Designing a minibinder against a dodecin domain

A glycine sits partway along a beta strand of the dodecin domain-containing protein from Ignavibacteria bacterium, flanked by two arginines. With no side chain, it leaves a low spot in a surface otherwise lined by isoleucines, valines and a tyrosine. This is the target site for a 94-residue minibinder.

Target sequence: MSPTSQFEKKQVVGTSTKSVSDAIESVVKTYNEKNPVYWFEVTEIRGRVTQTGEIEYQVTVNLGQKTK

Starting binder sequence: SEFEAEGDAEEILEALYEKLIEIAEDTGDENFFQFVLNAYSFIEETVNAGAEVVVKIRLEDYSNGKEYILDIEIKKEKNGKYKAKVRFEEEDSN

Structure prediction before any mutation:
């Protein structure tokens, strides 16, 4: 960490109908476009099977972004 | 039910895979089986990158009214080996 760097830590949720990996990548990419993401940690992976047999994925991610 | 294992990354991942497949097959839920494989892919990538895993995995299956919970912990030990713990619970969502 540089002497002038500041970071914000937040918990966010990513979703996907494709995969766990896609849910993680999608949410990390989205937040990285706003400010650089320096780390992330996946703490929960949830799924729901719909009545039509599709799986909806949801991941909970703690991520750190550089604000300065 | 609980499961514990110790070994290098390759050994721990193989043991985890076999245990998760056993758990999923015992439920008879093909959706849970697919979900578990998807979650395992993430775990495999994370461990192969040299990181630890502490994750709760939960599937709500509306097609059969079941809910499945997997708590998975894979941590590095000081000797360079990994230790894995798995806890599995199945619930009726009624």
């Amino acid at each position: 960490m540089s002497p002038t760097s500041q970071f914000e830590k937040k918990q966010v949720v990513g979703t996907s109908t494709k995969s766990v990996s896609d849910a993680i990548e999608s949410v990390v990419k989205t937040y990285n476009e706003k400010n650089p993401v320096y780390w992330f940690e996946v703490t929960e992976i949830r799924g729901r099977v719909t009545q039509t047999g599709e799986i909806e994925y949801q991941v909970t991610v703690n991520l750190g972004q550089k604000t300065k | 039910s609980e499961f514990e294992a110790e070994g290098d990354a390759e050994e721990i991942l193989e043991a985890l895979y076999e245990k998760l497949i056993e758990i999923a097959e015992d439920t008879g839920d093909e959706n849970f089986f697919q979900f578990v494989l998807n979650a395992y892919s993430f775990i495999e990538e994370t461990v192969n990158a040299g990181a630890e895993v502490v994750v709760k995995i939960r599937l709500e299956d509306y097609s059969n009214g079941k809910e499945y919970i997997l708590d998975i912990e894979i941590k590095k030990e000081k000797n360079g080996k990994y230790k894995a713990k798995v806890r599995f619970e199945e619930e009726d969502s009624n």

All structures and binding changes here are computed predictions, not measurements.

In the starting model, binder residues 55 to 61 form a strand that pairs with the target's strand from T43 to V49, passing that glycine, G47. The binder's second helix lies alongside, presenting N31, Q34, F35, N38 and F42. Each trial makes substitutions in the best design so far, called the template. Substitutions always refer to the binder.

Trial 1 assesses N38S+L59F, and its predicted binding is stronger than that of the starting design. Serine keeps the hydrogen bond to the backbone of target V20 but gives up the one to target Y57. Phenylalanine stays against target G47 and V49 and trades R48 for I55. Better hydrophobic coverage may outweigh the loss of binder E60's salt bridge and binder Y62's hold on the target strand, though neither substitution is tested alone. This variant becomes the template.

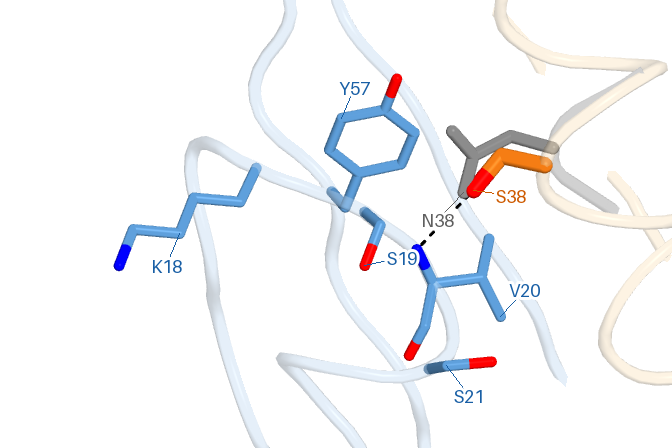
N38S near target S19, V20 and Y57, with the old side chain in gray, the new one in orange and target residues in blue. Here and below, any dashes link polar atoms that lie close in one sampled model; only those that persist from model to model count as bonds in the text.

In trial 2, S38I+E60S is a large step backward in predicted binding. The binder cannot be placed reliably, so there are no new contacts to inspect. In the template, binder S38 hydrogen-bonds to target V20, which an isoleucine side chain cannot do, while binder E60 pairs through its backbone. That makes position 38 the likelier cause.

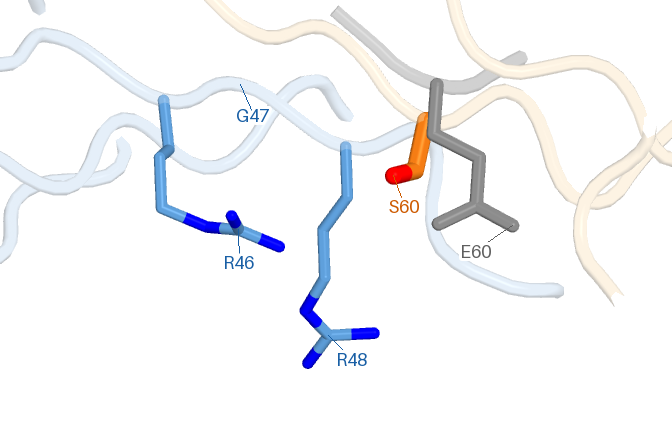
E60S beside target R46, G47 and R48.

Introduced in trial 3, F42D+D61L greatly loosens modelled binding. Binder F42 fills a hydrophobic patch made of target V20, I24, V42 and I45, whereas aspartate reaches only V20 and brings a charge to an oily surface. Position 61 lets go of target V49, the binder shifts, and its E60 loses a backbone hydrogen bond to that same valine. Both substitutions may contribute.

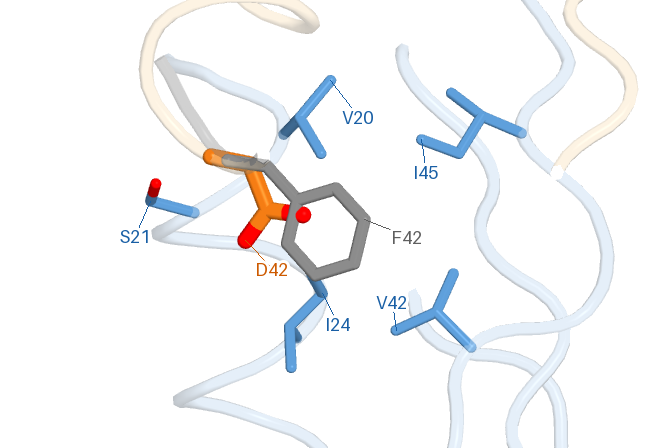
F42D among target V20, I24, V42 and I45.

The trial 4 variant, E45D+V55L+I57V, is predicted to be impaired. Leucine at 55 adds contact with target V42, but valine at 57 only grazes target I45, and aspartate at 45 loses a faint contact with target S21. Thinner packing may matter in this setting, although the three effects cannot be separated.

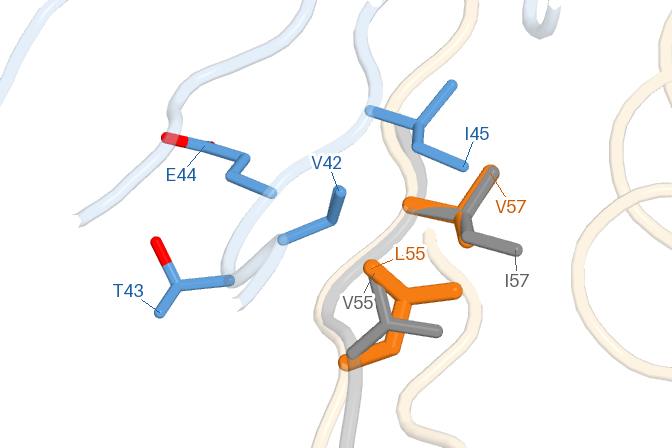
V55L and I57V along target V42, T43, E44 and I45.

Trial 5 tests F59Y+D61E, whose computed binding is weaker than the template's. Tyrosine remains over target G47 but loses V49 and I55, and glutamate at 61 hardly reaches target V49. The added hydroxyl may be unwelcome among these nonpolar side chains. A new salt bridge from binder R58 to target E44 does not make up the difference.

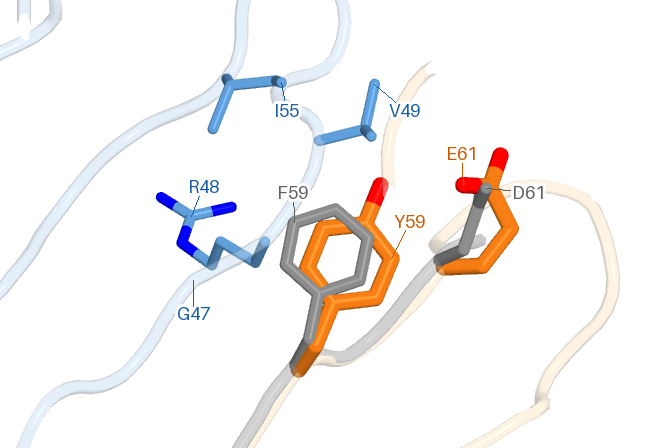
F59Y and D61E near target G47, V49 and I55.

In trial 6, E45R+I57L+E60N is neither a gain nor a loss in predicted binding. Arginine hydrogen-bonds to target S21, leucine still rests on target I45, and asparagine keeps the backbone pairing with target G47 and V49. Main-chain hydrogen bonds can survive a change of side chain, which may explain the tolerance at 60. The template stays as it is.

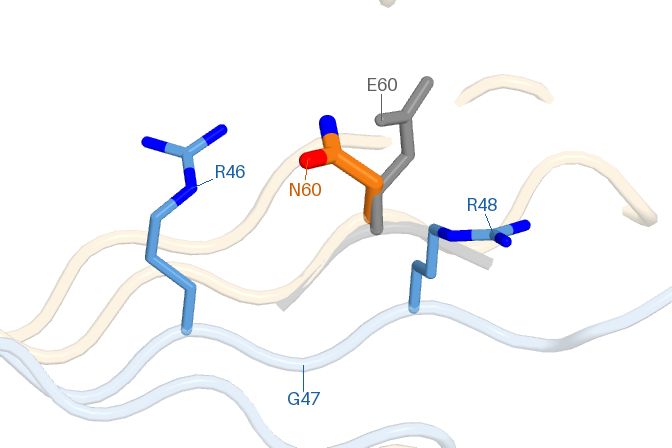
E60N beside target R46, G47 and R48.

Built into the template in trial 7, F35Q+V54A+Y62F sharply weakens predicted binding, leaving no trustworthy arrangement of the complex. Binder F35 normally lies over target G47, touching I45, R46 and Y57 around it. A flat ring suits the space above a glycine, and flexible, polar glutamine is probably a poor replacement. Binder V54 and Y62 have more peripheral contacts, but their substitutions cannot be cleared of blame.

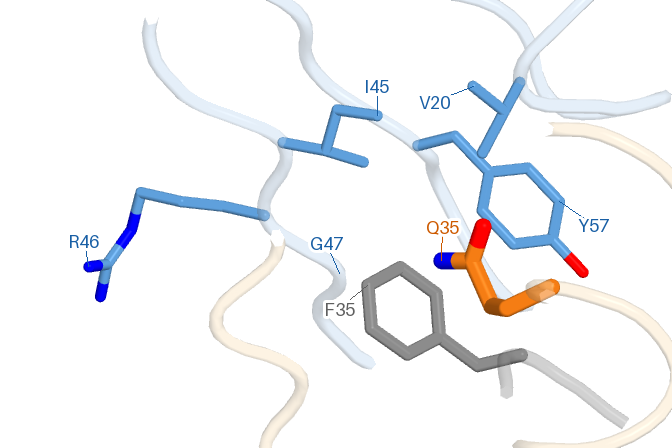
F35Q with target I45, R46, G47 and Y57.

With V55Q+E60L in trial 8, modelled binding is impaired. Leucine preserves the backbone pairing at 60. Glutamine at 55, however, leaves target T43 and E44 for V42, and neighboring binder K56 loses its backbone hydrogen bond to target T43. This suggests that the end of the paired strand frays without valine, a residue that favors strands.

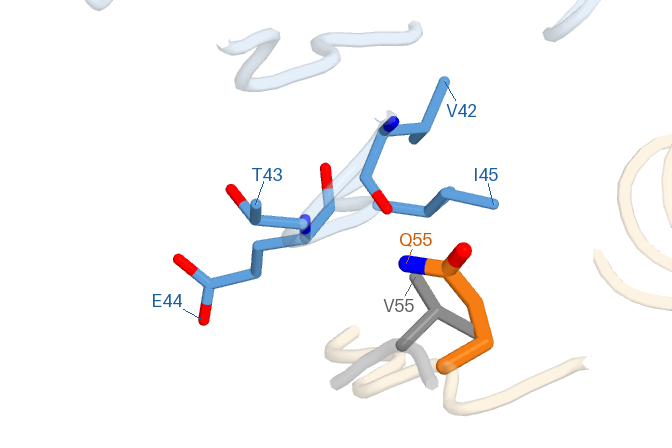
V55Q along target V42, T43, E44 and I45.

Trial 9 examines S38T+R58M+F59K, and binding is expected to be far weaker than the template's. No dependable complex emerges, so only the old contacts offer clues. Lysine puts a charge where binder F59 meets target V49 and I55, and threonine adds a branch close to target V20. Methionine removes a positive charge near target R46, but any benefit from that is hidden.

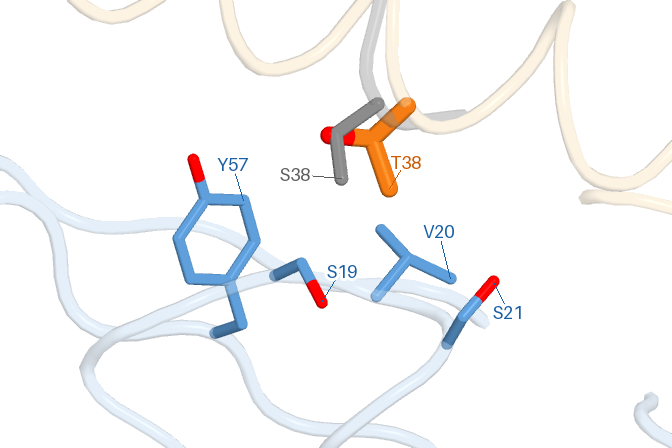
S38T near target S19, V20 and Y57, with the variant laid onto the template's pose.

In trial 10, S38D+F42R is a major setback for predicted binding. Aspartate keeps a hydrogen bond to the backbone of target V20, but arginine touches only I24 in the target's hydrophobic patch, and binder Q34 loses target I55. Contacts gained along the strand do not compensate. As in trial 3, a charged residue at 42 appears to leave the patch poorly covered.

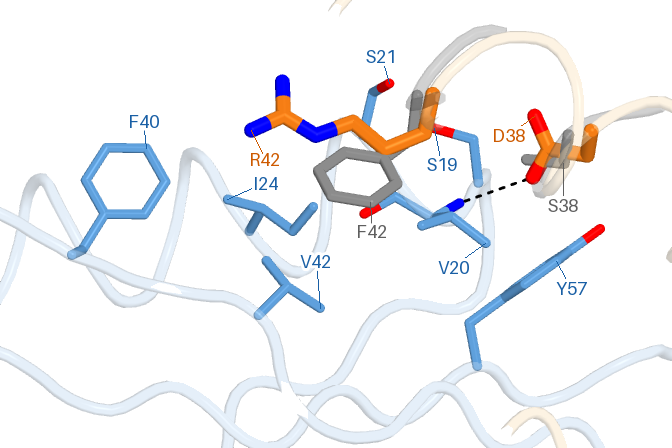
F42R and S38D with target S19, V20, I24, V42 and Y57.

Added in trial 11, I57V+Y62L loosens computed binding. Valine still meets target I45, while leucine loses the contact that binder Y62 makes with target Q51 in the template. The lost loop contact is a plausible cause, though the pair does not isolate it.

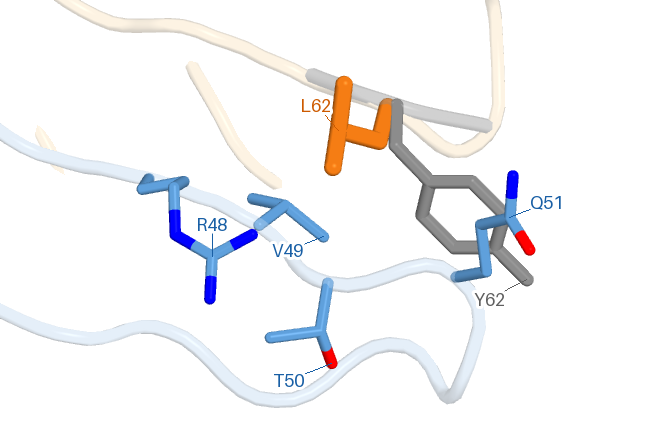
Y62L near target R48, V49, T50 and Q51.

The trial 12 variant, F42L+D61P, is severely impaired in predicted binding. Leucine holds on to target V20 and I24 but no longer reaches V42 or I45, so being hydrophobic may not be enough here. Proline loses contact with target V49, and its constrained backbone could also distort the end of the binder's strand. New salt bridges to target E44 and R46 do not rescue the design.

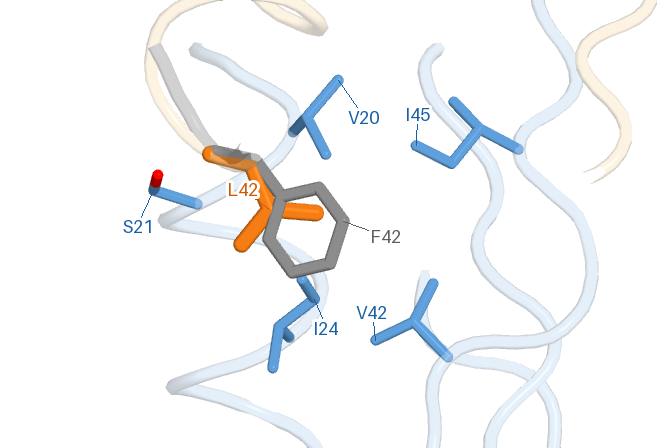
F42L among target V20, I24, V42 and I45.

Trial 13 assesses N31L+A39V+E60D, and its modelled binding is stronger than the template's. Leucine at 31 touches target I55 as well as V49, valine at 39 brushes target V20 and I45, and aspartate at 60 forms a salt bridge with target R46 while keeping its backbone pairing. Binder F35 also gains target I55, and binder E45 hydrogen-bonds to target S21. A more hydrophobic helix face and a complementary charge could both help. All three substitutions carry forward.

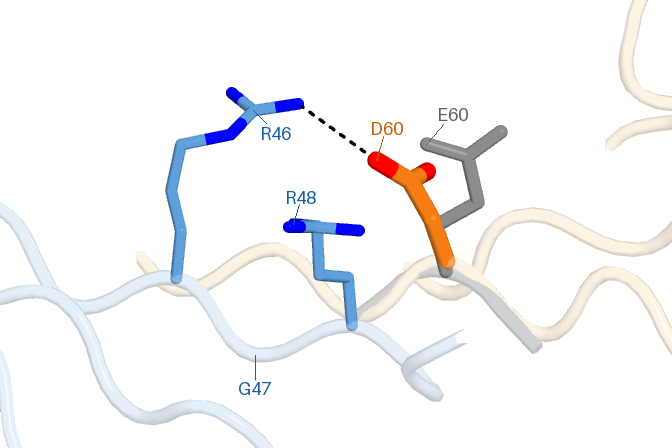
E60D beside target R46, G47 and R48.

In trial 14, I57V+N64M is a predicted improvement over the new template. Valine at 57 keeps contact with target I45, and binder V39 now settles against that residue too. Position 64 has no lasting target contact before or after. I57V also appears in the setbacks of trials 4 and 11, so it is not a general benefit. It may fit better alongside V39, or methionine may act in a way the contacts do not show. This variant becomes the template.

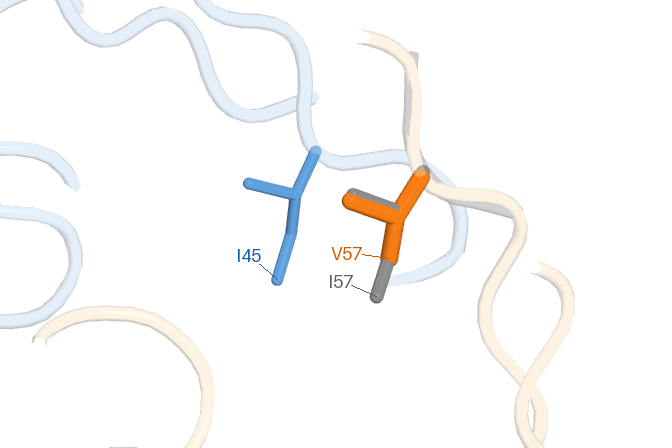
I57V next to target I45.

Engineered into the template in trial 15, F35M+S38V greatly loosens predicted binding. Methionine keeps most of the ring's neighbors but loses target R46. Valine touches target S19, V20 and Y57 but cannot supply serine's hydrogen bond, and binder V39 comes away from target I45. Every variant with a beta-branched residue at 38 has now fared badly, which hints at crowding, although each carries other substitutions.

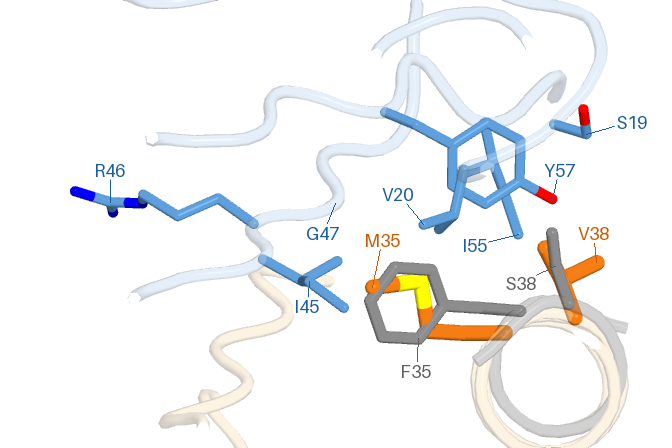
F35M and S38V with target V20, I45, G47, I55 and Y57.

With Q34E+V55I+F59L in trial 16, computed binding is badly impaired. Glutamate still touches target I55, but isoleucine at binder position 55 gives up target E44 and I45 for V42. Returning to leucine at 59 loses target V49 and I55. That echoes the tyrosine in trial 5 and suggests phenylalanine fits this spot particularly well.

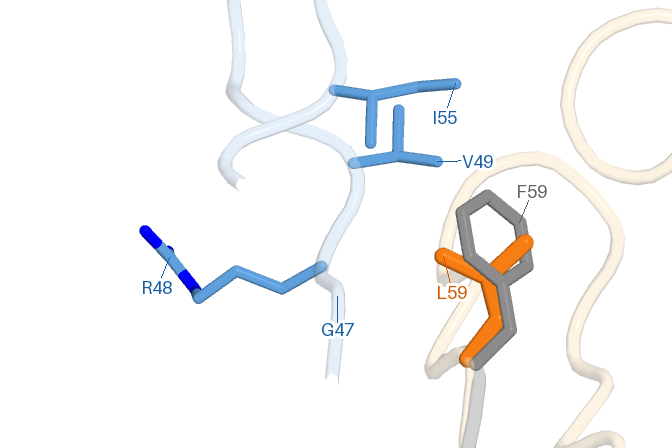
F59L near target G47, R48, V49 and I55.

Trial 17 tests Q34K+L37M+I74V, whose expected binding is on par with the template's. Lysine leans on target I55 as glutamine does, probably through the nonpolar part of its side chain. Binder positions 37 and 74 make no consistent contact with the target in either form. The template is retained.

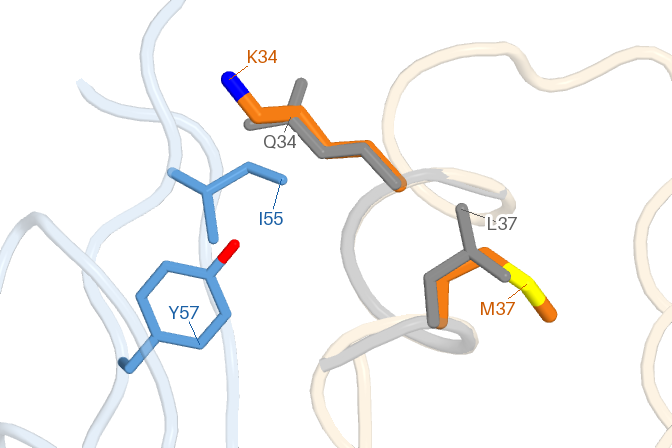
Q34K and L37M with target I55 and Y57.

In trial 18, F42A+Y82W is a step backward in predicted binding. Alanine touches only target V20, giving up I24, V42 and I45, while binder position 82 stays out of the interface. The missing ring is the likely cause. The drop is smaller than with aspartate, arginine or leucine at 42, but the accompanying substitutions and the template differ, so these residues cannot be ranked directly.

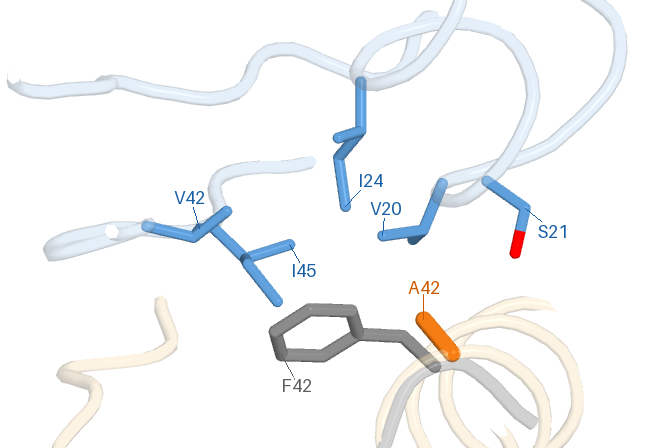
F42A among target V20, I24, V42 and I45.

The best design overall is the one from trial 14, which carries N31L+N38S+A39V+I57V+L59F+E60D+N64M. Its predicted binding is far better than that of the starting design, and its interface is modelled with confidence.

Final binder sequence: SEFEAEGDAEEILEALYEKLIEIAEDTGDELFFQFVLSVYSFIEETVNAGAEVVVKVRFDDYSMGKEYILDIEIKKEKNGKYKAKVRFEEEDSN

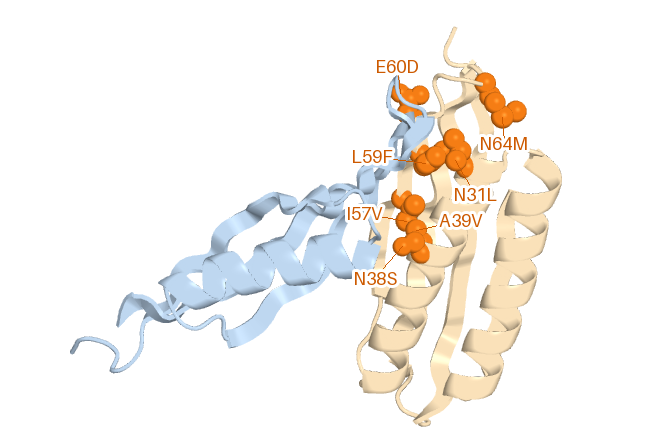
The final complex, with the target in pale blue, the binder in pale orange and side chains that differ from the start as orange spheres.

The predictions favor a binder that pairs a strand with target T43 through V49 and covers the neighboring hydrophobic surface with a helix. Binder positions 56, 58 and 60 supply the backbone hydrogen bonds, supported by valine at 55 and an aliphatic residue at 57. Salt bridges appear secondary: they turn up in several weaker variants, and the one from binder D60 to target R46 is absent from the final model.

Phenylalanine is favored at three binder positions: 35 over target G47, 42 in the patch of target V20, I24, V42 and I45, and 59 against target V49 and I55. Around them, the best design has a small hydrogen-bonding serine at 38 and hydrophobic residues at 31 and 39, while 34 appears more tolerant. With the caution that all substitutions are tested in groups, the predictions argue against shrinking those phenylalanines or making them polar or charged, placing a beta-branched residue at 38, and disturbing the strand's ends at 55 and 61.